# Fitting a helical minibinder to a Streptomyces kinase surface

Exposed hydrophobic side chains on β-strands pose a chemical problem: a binder has to cover them closely while accommodating the charges around them. This site, on a protein kinase domain-containing protein from Streptomyces gelaticus, presented valine, leucine and isoleucine beside an arginine and an acidic loop.

Target sequence: MAGARVQALSGDDPRFLGPYRLIGRLASGGMGRIYLAVGGGRGAEQDAVELVAVKTLLAEGEITETDRRRFAREVQLAQRIDSVHTARVRNSDPAAPRPWMAIDYIAAPPLSELVRTCGVLPASAVRWVAAGTAEALVTLHREGIVHRDVKPQNVLLPLEGPRVIDFG

Starting minibinder, 84 residues: PSPYDRMVDLLRKFMINPYNPKVFDVFDEIRDFFDDLLDEVKDEKVRERLESLRSDFEKYVDEKDYDKVRDVLLELGKVVKRNF

Co-folded model of the target and the binder:
Amino acid sequence: MAGARVQALSGDDPRFLGPYRLIGRLASGGMGRIYLAVGGGRGAEQDAVELVAVKTLLAEGEITETDRRRFAREVQLAQRIDSVHTARVRNSDPAAPRPWMAIDYIAAPPLSELVRTCGVLPASAVRWVAAGTAEALVTLHREGIVHRDVKPQNVLLPLEGPRVIDFG
Amino acid sequence: PSPYDRMVDLLRKFMINPYNPKVFDVFDEIRDFFDDLLDEVKDEKVRERLESLRSDFEKYVDEKDYDKVRDVLLELGKVVKRNF
Repeated sequence: MAGARVQALSGDDPRFLGPYRLIGRLASGGMGRIYLAVGGGRGAEQDAVELVAVKTLLAEGEITETDRRRFAREVQLAQRIDSVHTARVRNSDPAAPRPWMAIDYIAAPPLSELVRTCGVLPASAVRWVAAGTAEALVTLHREGIVHRDVKPQNVLLPLEGPRVIDFG
Repeated sequence: PSPYDRMVDLLRKFMINPYNPKVFDVFDEIRDFFDDLLDEVKDEKVRERLESLRSDFEKYVDEKDYDKVRDVLLELGKVVKRNF
């Protein structure tokens, strides 16, 4: 399944990661898992209720020190990126027993889903997607990050502009 | 369960599969939740806000604008967290 579909939690999933109450799975892979969670708002809207994506390590058995250092580096890299074309880091705890990083949840379909359901996009839409994706990649490259898997599943299409995920 | 716990559970049910026909059962649960909140609330400003959110909910469900339904549920969560 491509994109931002929310899958139910299972018995092996935690109920919380830090302050975030988990409500579903967004993705799983060999490196880790991304959950959909509910958390509080920012700044003056302390009573706000917001959806957040929370990435954590998924490992068979114990989490090694190498895994922890790699995750901590991923957090540091992600924190340097402040682009409207990526998902921004909201909070993290790479030192937690199960390390986690909270990022903006982008409630939008991936490009792959849009093409599958709607077919060939108009040229103006293609240019819009390409420009936003290129801006995201320029920002990543400036910070020394090479996105190794740019594909339609990793480009989300909110109304504000395309956002590149999973670069890390 | 607290009213906020009910809200989060309804949000979870909605977010897992909003395009499944069983989502209409979730919509009915949300309607019941609105009714329960409106029966309990005493503050007129909070009542007016809840009625406005219920109206928006029904509009966006009818329009099948599920992004806006999500946004209404998040706003409802804020109202519940603050007042219940």

Helix 1 of the binder lay against target Arg21, Ile23, Leu36, Val49 and Leu51, while helix 4 met Val49, Leu51 and the loop at Asp47. Binding was never measured, and every structure and effect described here came from a structure prediction model. Each candidate carried swaps in the binder and was compared with the incumbent, the best design up to that point.

## Arg12→Lys + Asp67→Ser + Arg82→Tyr

Binder Arg12 rested on target Ile23 and Arg82 on target Asp47, while Asp67 had no consistent partner. The result was a large predicted loss. The candidate could not be placed reliably on the target, so no new contacts could be read, and the starting design remained the incumbent.

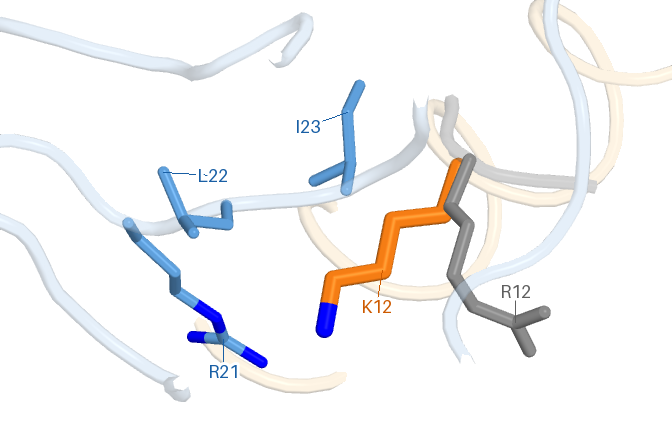
Arg12→Lys is overlaid on the incumbent's pose near target Arg21, Leu22 and Ile23, with the old side chain gray, the new one orange and target residues blue. Dashes in these pictures mark polar contacts in a single prediction; the text counts only contacts that most of the models share.

## Arg12→Val + Leu74→Ile

Arg12 touched target Ile23, and Leu74 spanned target Val49 and Leu51. These swaps were expected to reduce affinity sharply, and no dependable binding mode emerged. Both new residues branch at the β-carbon, which may have suited the helices poorly.

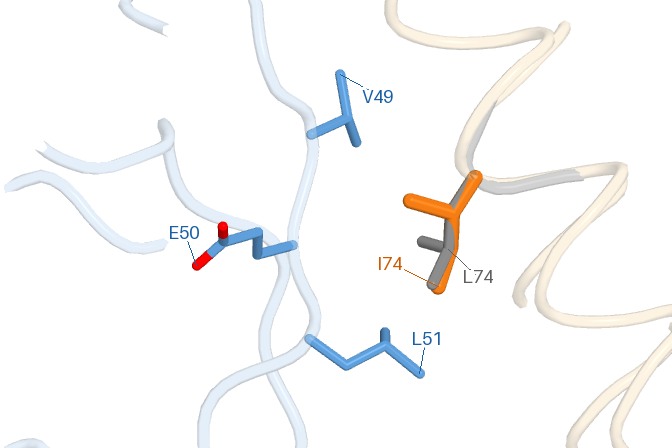
Leu74→Ile is superimposed on the incumbent's pose beside target Val49, Glu50 and Leu51.

## Pro21→Ser + Asp71→Asn

Neither Pro21 in helix 2 nor Asp71 in helix 4 had a lasting contact with the target. The pair brought a predicted gain and was carried forward. The new residues also stayed off the interface, but binder Tyr19 now reached target Met1. Replacing the rigid proline may have let the neighboring loop adjust, although the charge removed at position 71 could also have mattered.

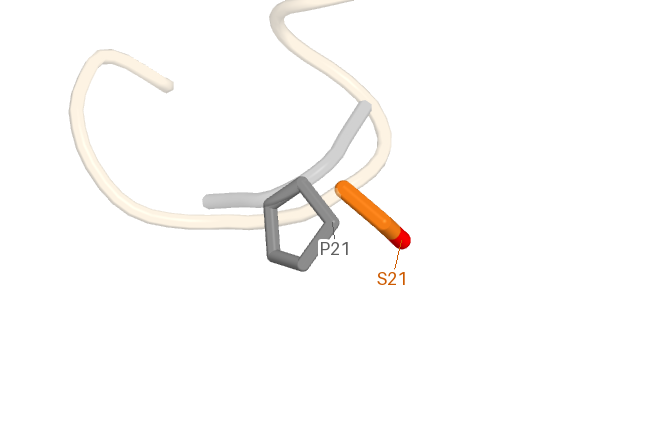
Pro21→Ser is shown with no target residue near enough to draw.

## Asp67→Gly + Gly77→His

In helix 4, Asp67 grazed target Met1 and Gly77 just reached target Val49. A large predicted loss followed, leaving the incumbent in place. The complex was too uncertain to interpret, but glycine may have loosened the helix, or histidine may have crowded Val49.

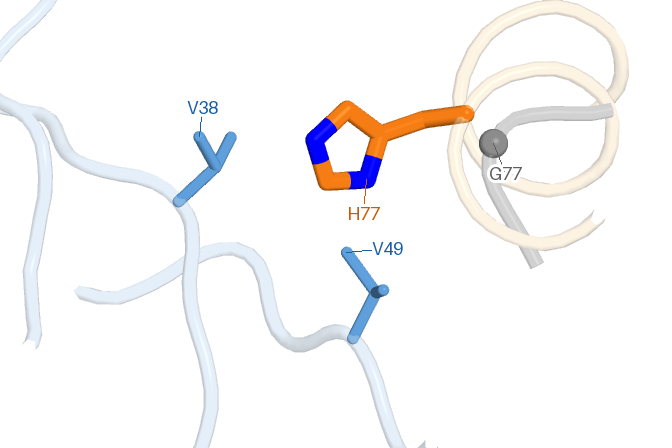
Gly77→His appears with target Val38 and Val49.

## Val8→Ala + Asp67→Leu + Lys78→Arg

Val8 leaned on target Arg21, and Asp67 brushed target Met1. Lys78 formed a salt bridge with target Glu45 and touched Ala48. The combination was expected to reduce affinity greatly and was dropped. No clear docking arrangement remained. Possible causes included alanine's shorter reach and a poor fit of arginine's broad charged group against the loop.

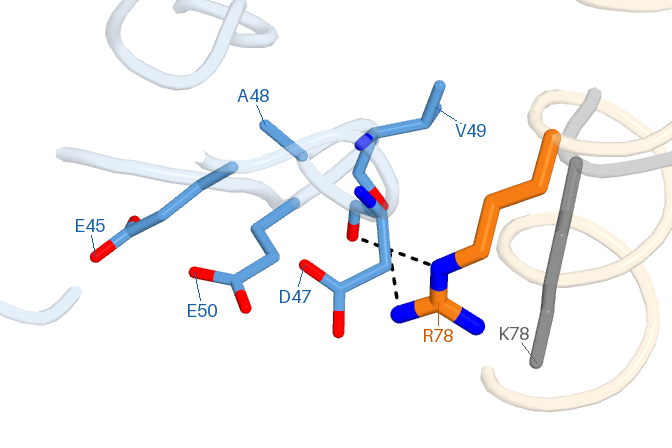
Lys78→Arg is drawn among target Glu45, Asp47, Ala48, Val49 and Glu50.

## Arg70→Met + Arg82→Gln

Arg70 lay against target Leu51, and Arg82 made a salt bridge with target Asp47. The incumbent stayed, as this candidate showed a large predicted loss and no settled position on the target. Methionine could mimic arginine's hydrocarbon stem and glutamine some of its hydrogen bonding, but the missing positive charges may have mattered near the acidic loop.

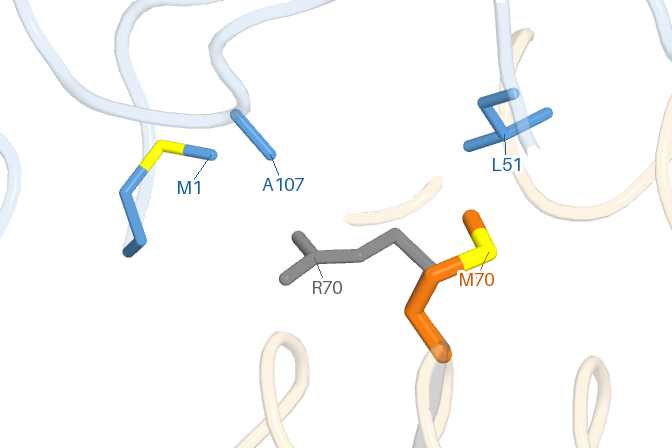
Arg70→Met is laid over the incumbent's pose with target Met1, Leu51 and Ala107.

## Tyr4→Phe + Asp67→Leu

Tyr4 sat on target Val49, while Asp67 only skimmed target Met1. The predicted loss was large, and neither swap was kept. Phe4 still touched Val49, but Leu67 found no regular partner and binder Tyr19 lost its contact with Met1. Since the ring contact survived, the cost may have come from the missing hydroxyl or from a disturbance around position 67.

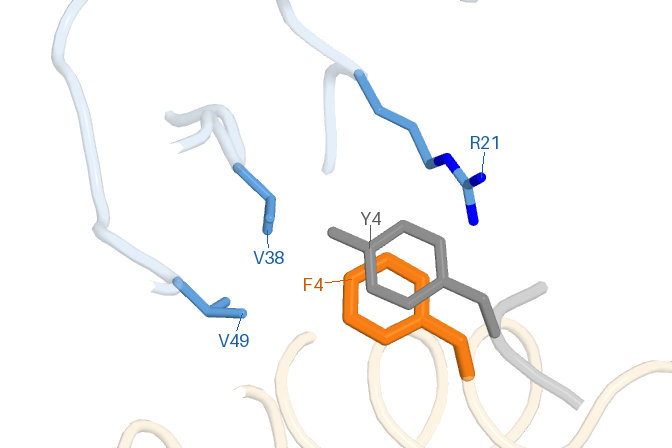
Tyr4→Phe is shown beside target Arg21, Val38 and Val49.

## Arg12→Leu + Arg82→Tyr

Arg12 covered target Ile23, and Arg82 paired with target Asp47. Replacing both was expected to reduce affinity steeply, so the incumbent stood. The binding geometry was unresolved. Tyrosine could not supply the salt bridge, and leucine, though a natural partner for isoleucine, may have lacked arginine's reach.

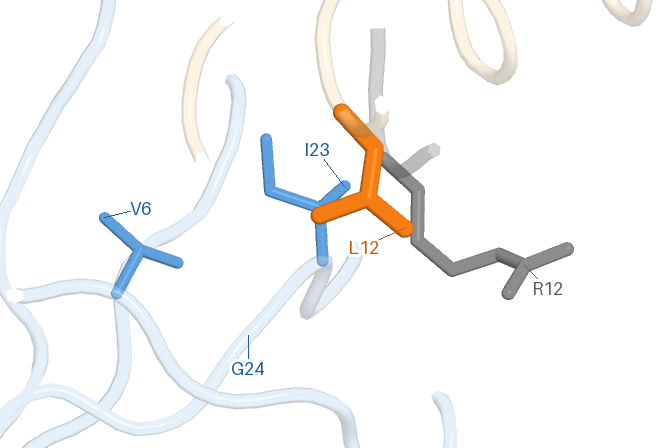
Arg12→Leu appears near target Val6, Ile23 and Gly24.

## Arg12→Trp + Met15→Ile + Lys81→Tyr

Arg12 met target Ile23, Met15 nestled among target Leu36, Leu51 and Tyr105, and Lys81 touched target Asp47. This candidate was discarded with a large predicted loss. It gave no trustworthy complex, perhaps because bulky or branched residues could not follow the surface as the flexible originals had.

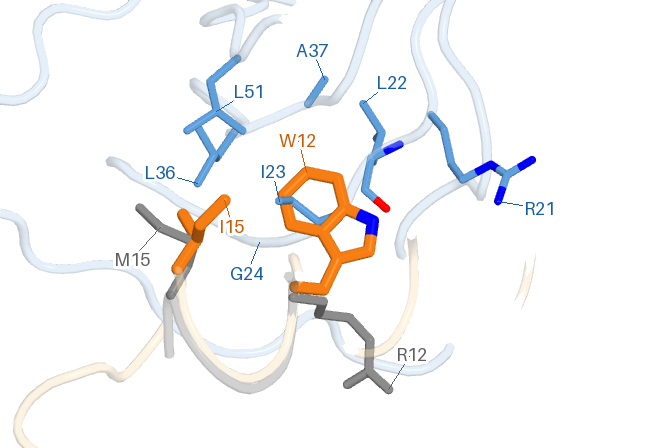
Arg12→Trp + Met15→Ile is overlaid on the incumbent's pose near target Arg21, Ile23, Leu36 and Leu51.

## Met15→Phe + Tyr19→Lys + Asp67→Thr

Met15 occupied the same hydrophobic cluster, and Asp67 lightly touched target Met1. Tyr19 lay against target Met1 and Ala2 and hydrogen-bonded to their backbone. Together the swaps produced a large predicted loss and were not retained. No reliable placement was found. A rigid ring may have fitted the cluster badly, and removing Tyr19 may have released the target's N-terminus.

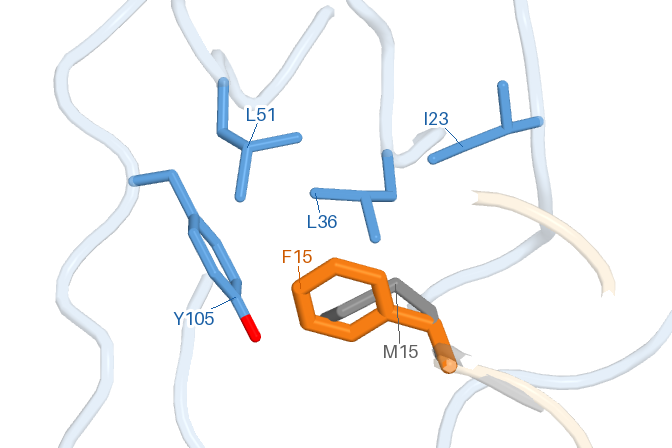
Met15→Phe is drawn with target Ile23, Leu36, Leu51 and Tyr105.

## Met7→Phe + Val69→Ile

Met7 in helix 1 and Val69 in helix 4 both lacked a consistent target partner. Their replacement was expected to enhance affinity, and the candidate became the incumbent. Phe7 reached target Val49, while Ile69 stayed off the interface. Binder Leu11 gained contact with target Ile23, and Lys78 took the place of Leu74 against Val49. The ring plausibly extended the hydrophobic cover, though its effect was not separated from that of Ile69.

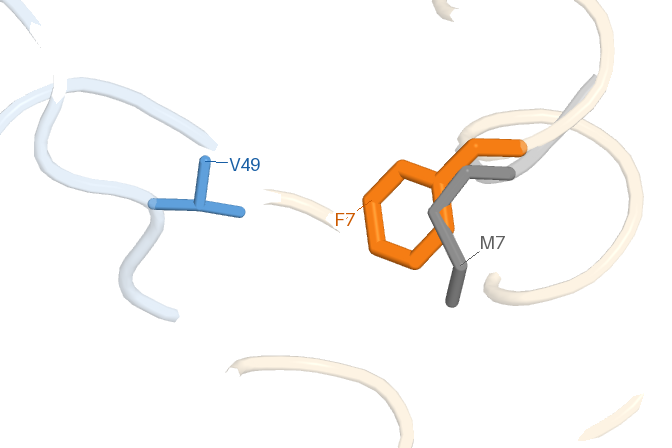
Met7→Phe is shown next to target Val49.

## Tyr4→Leu + Phe7→Ile

Both aromatic residues rested on target Val49. Exchanging them for aliphatic ones gave a large predicted loss, so the rings stayed. The candidate had no well-defined bound position. Hydrophobicity alone seemed insufficient, possibly because the smaller side chains could not span the gap to the valine.

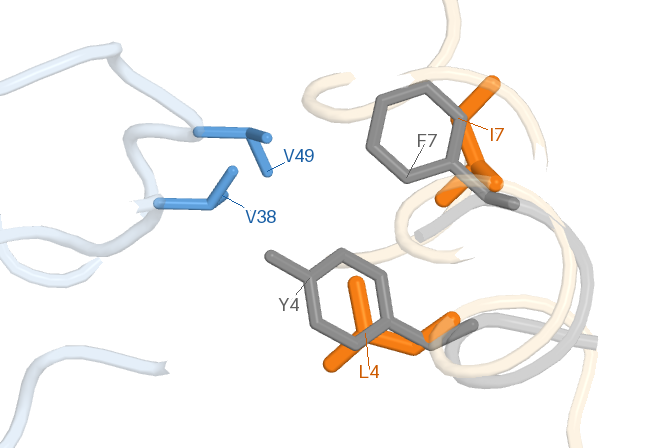
Tyr4→Leu + Phe7→Ile appears with target Val38 and Val49.

## Arg12→Asn + Leu74→Phe

Arg12 lay on target Ile23 and Leu74 on target Leu51. The pair was expected to reduce affinity severely and was set aside. With the complex uncertain, the cause could only be inferred: asparagine may have been too short and polar for Ile23, or phenylalanine too bulky at position 74.

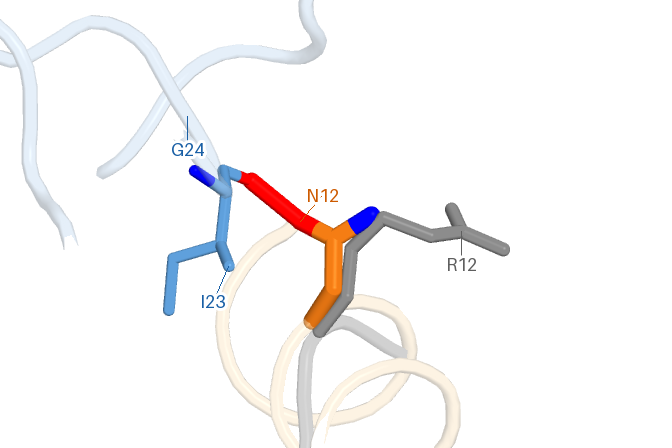
Arg12→Asn is drawn beside target Ile23 and Gly24.

## Pro3→Phe + Pro18→Gln + Phe24→Asp

Pro3 and Pro18 in helix 1 and Phe24 in helix 2 made no sustained target contacts. A predicted gain made this candidate the incumbent. None of the new residues engaged the target steadily, but Leu74 regained target Val49 and Lys78 shifted from there to target Asp47. The contacts did not clearly explain the gain, although removing the prolines may have let helix 1 settle differently.

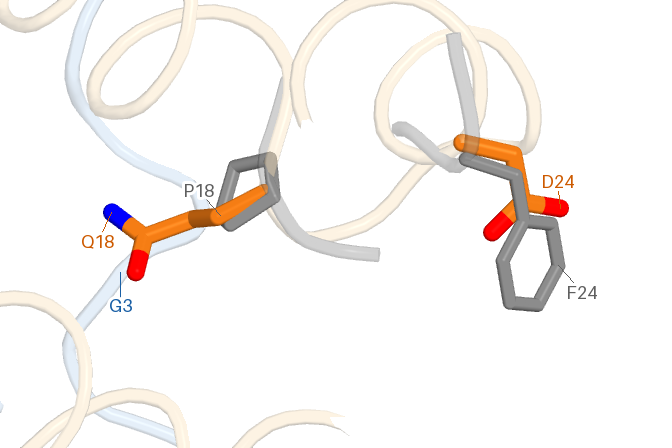
Pro18→Gln + Phe24→Asp is shown with target Gly3.

## Val8→Ile + Ser55→Lys

Val8 touched target Arg21, whereas Ser55 in helix 3 had no regular target partner. Predicted affinity was essentially unchanged, and the incumbent was kept. Ile8 held Arg21 and added target Val38, while Lys55 remained off the interface. There appeared to be room for a slightly larger side chain, without evident benefit.

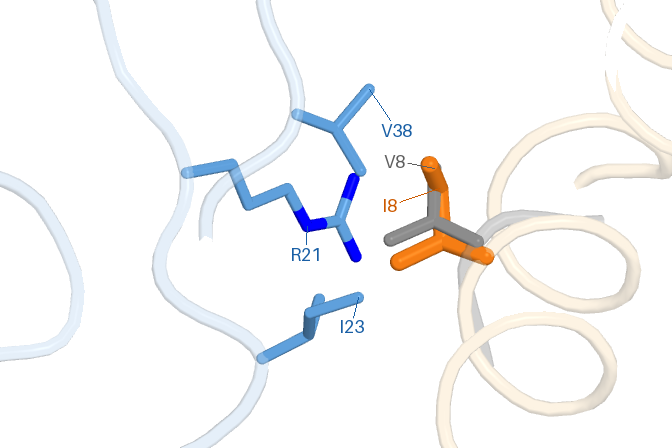
Val8→Ile appears among target Arg21, Ile23 and Val38.

## The resulting design and what the site favored

The best design carried Pro3→Phe + Met7→Phe + Pro18→Gln + Pro21→Ser + Phe24→Asp + Val69→Ile + Asp71→Asn. It showed a large predicted gain over the start, with a confidently modelled interface.

Final sequence: PSFYDRFVDLLRKFMINQYNSKVDDVFDEIRDFFDDLLDEVKDEKVRERLESLRSDFEKYVDEKDYDKIRNVLLELGKVVKRNF

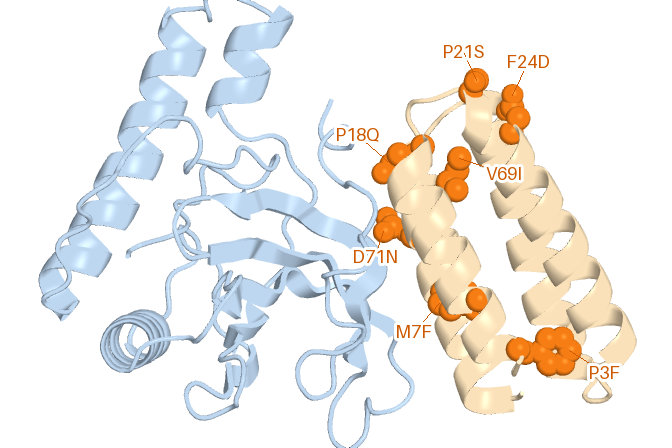
The final complex shows the target in pale blue and the binder in pale orange, with side chains that differ from the start as orange spheres.

The predictions favored a helix 1 that covered the target's hydrophobic strands. Aromatic Tyr4 and Phe7 met target Val49, Leu11 met target Ile23 and Leu51, and flexible Met15 lay among target Val6, Leu36, Leu51 and Tyr105. Long-chained Arg12 covered target Ile23, and position 8 accepted valine or isoleucine. Binder Ile16, Tyr19, Arg70 and Leu74 extended the cover to target Ala8, Gly3, Leu51 and Val49, respectively. Complementary charges bordered this patch, with Asp5 facing target Arg21, and Lys78 and Arg82 facing target Asp47.

The predictions disfavored every candidate that replaced Tyr4, Arg12, Met15, Leu74, Arg82 or even the peripheral Asp67, although swaps always came in groups and none could be blamed alone. They favored keeping the shapes and charges of established contacts, adding an aromatic ring beside them, and varying positions outside the interface, including prolines near helix ends.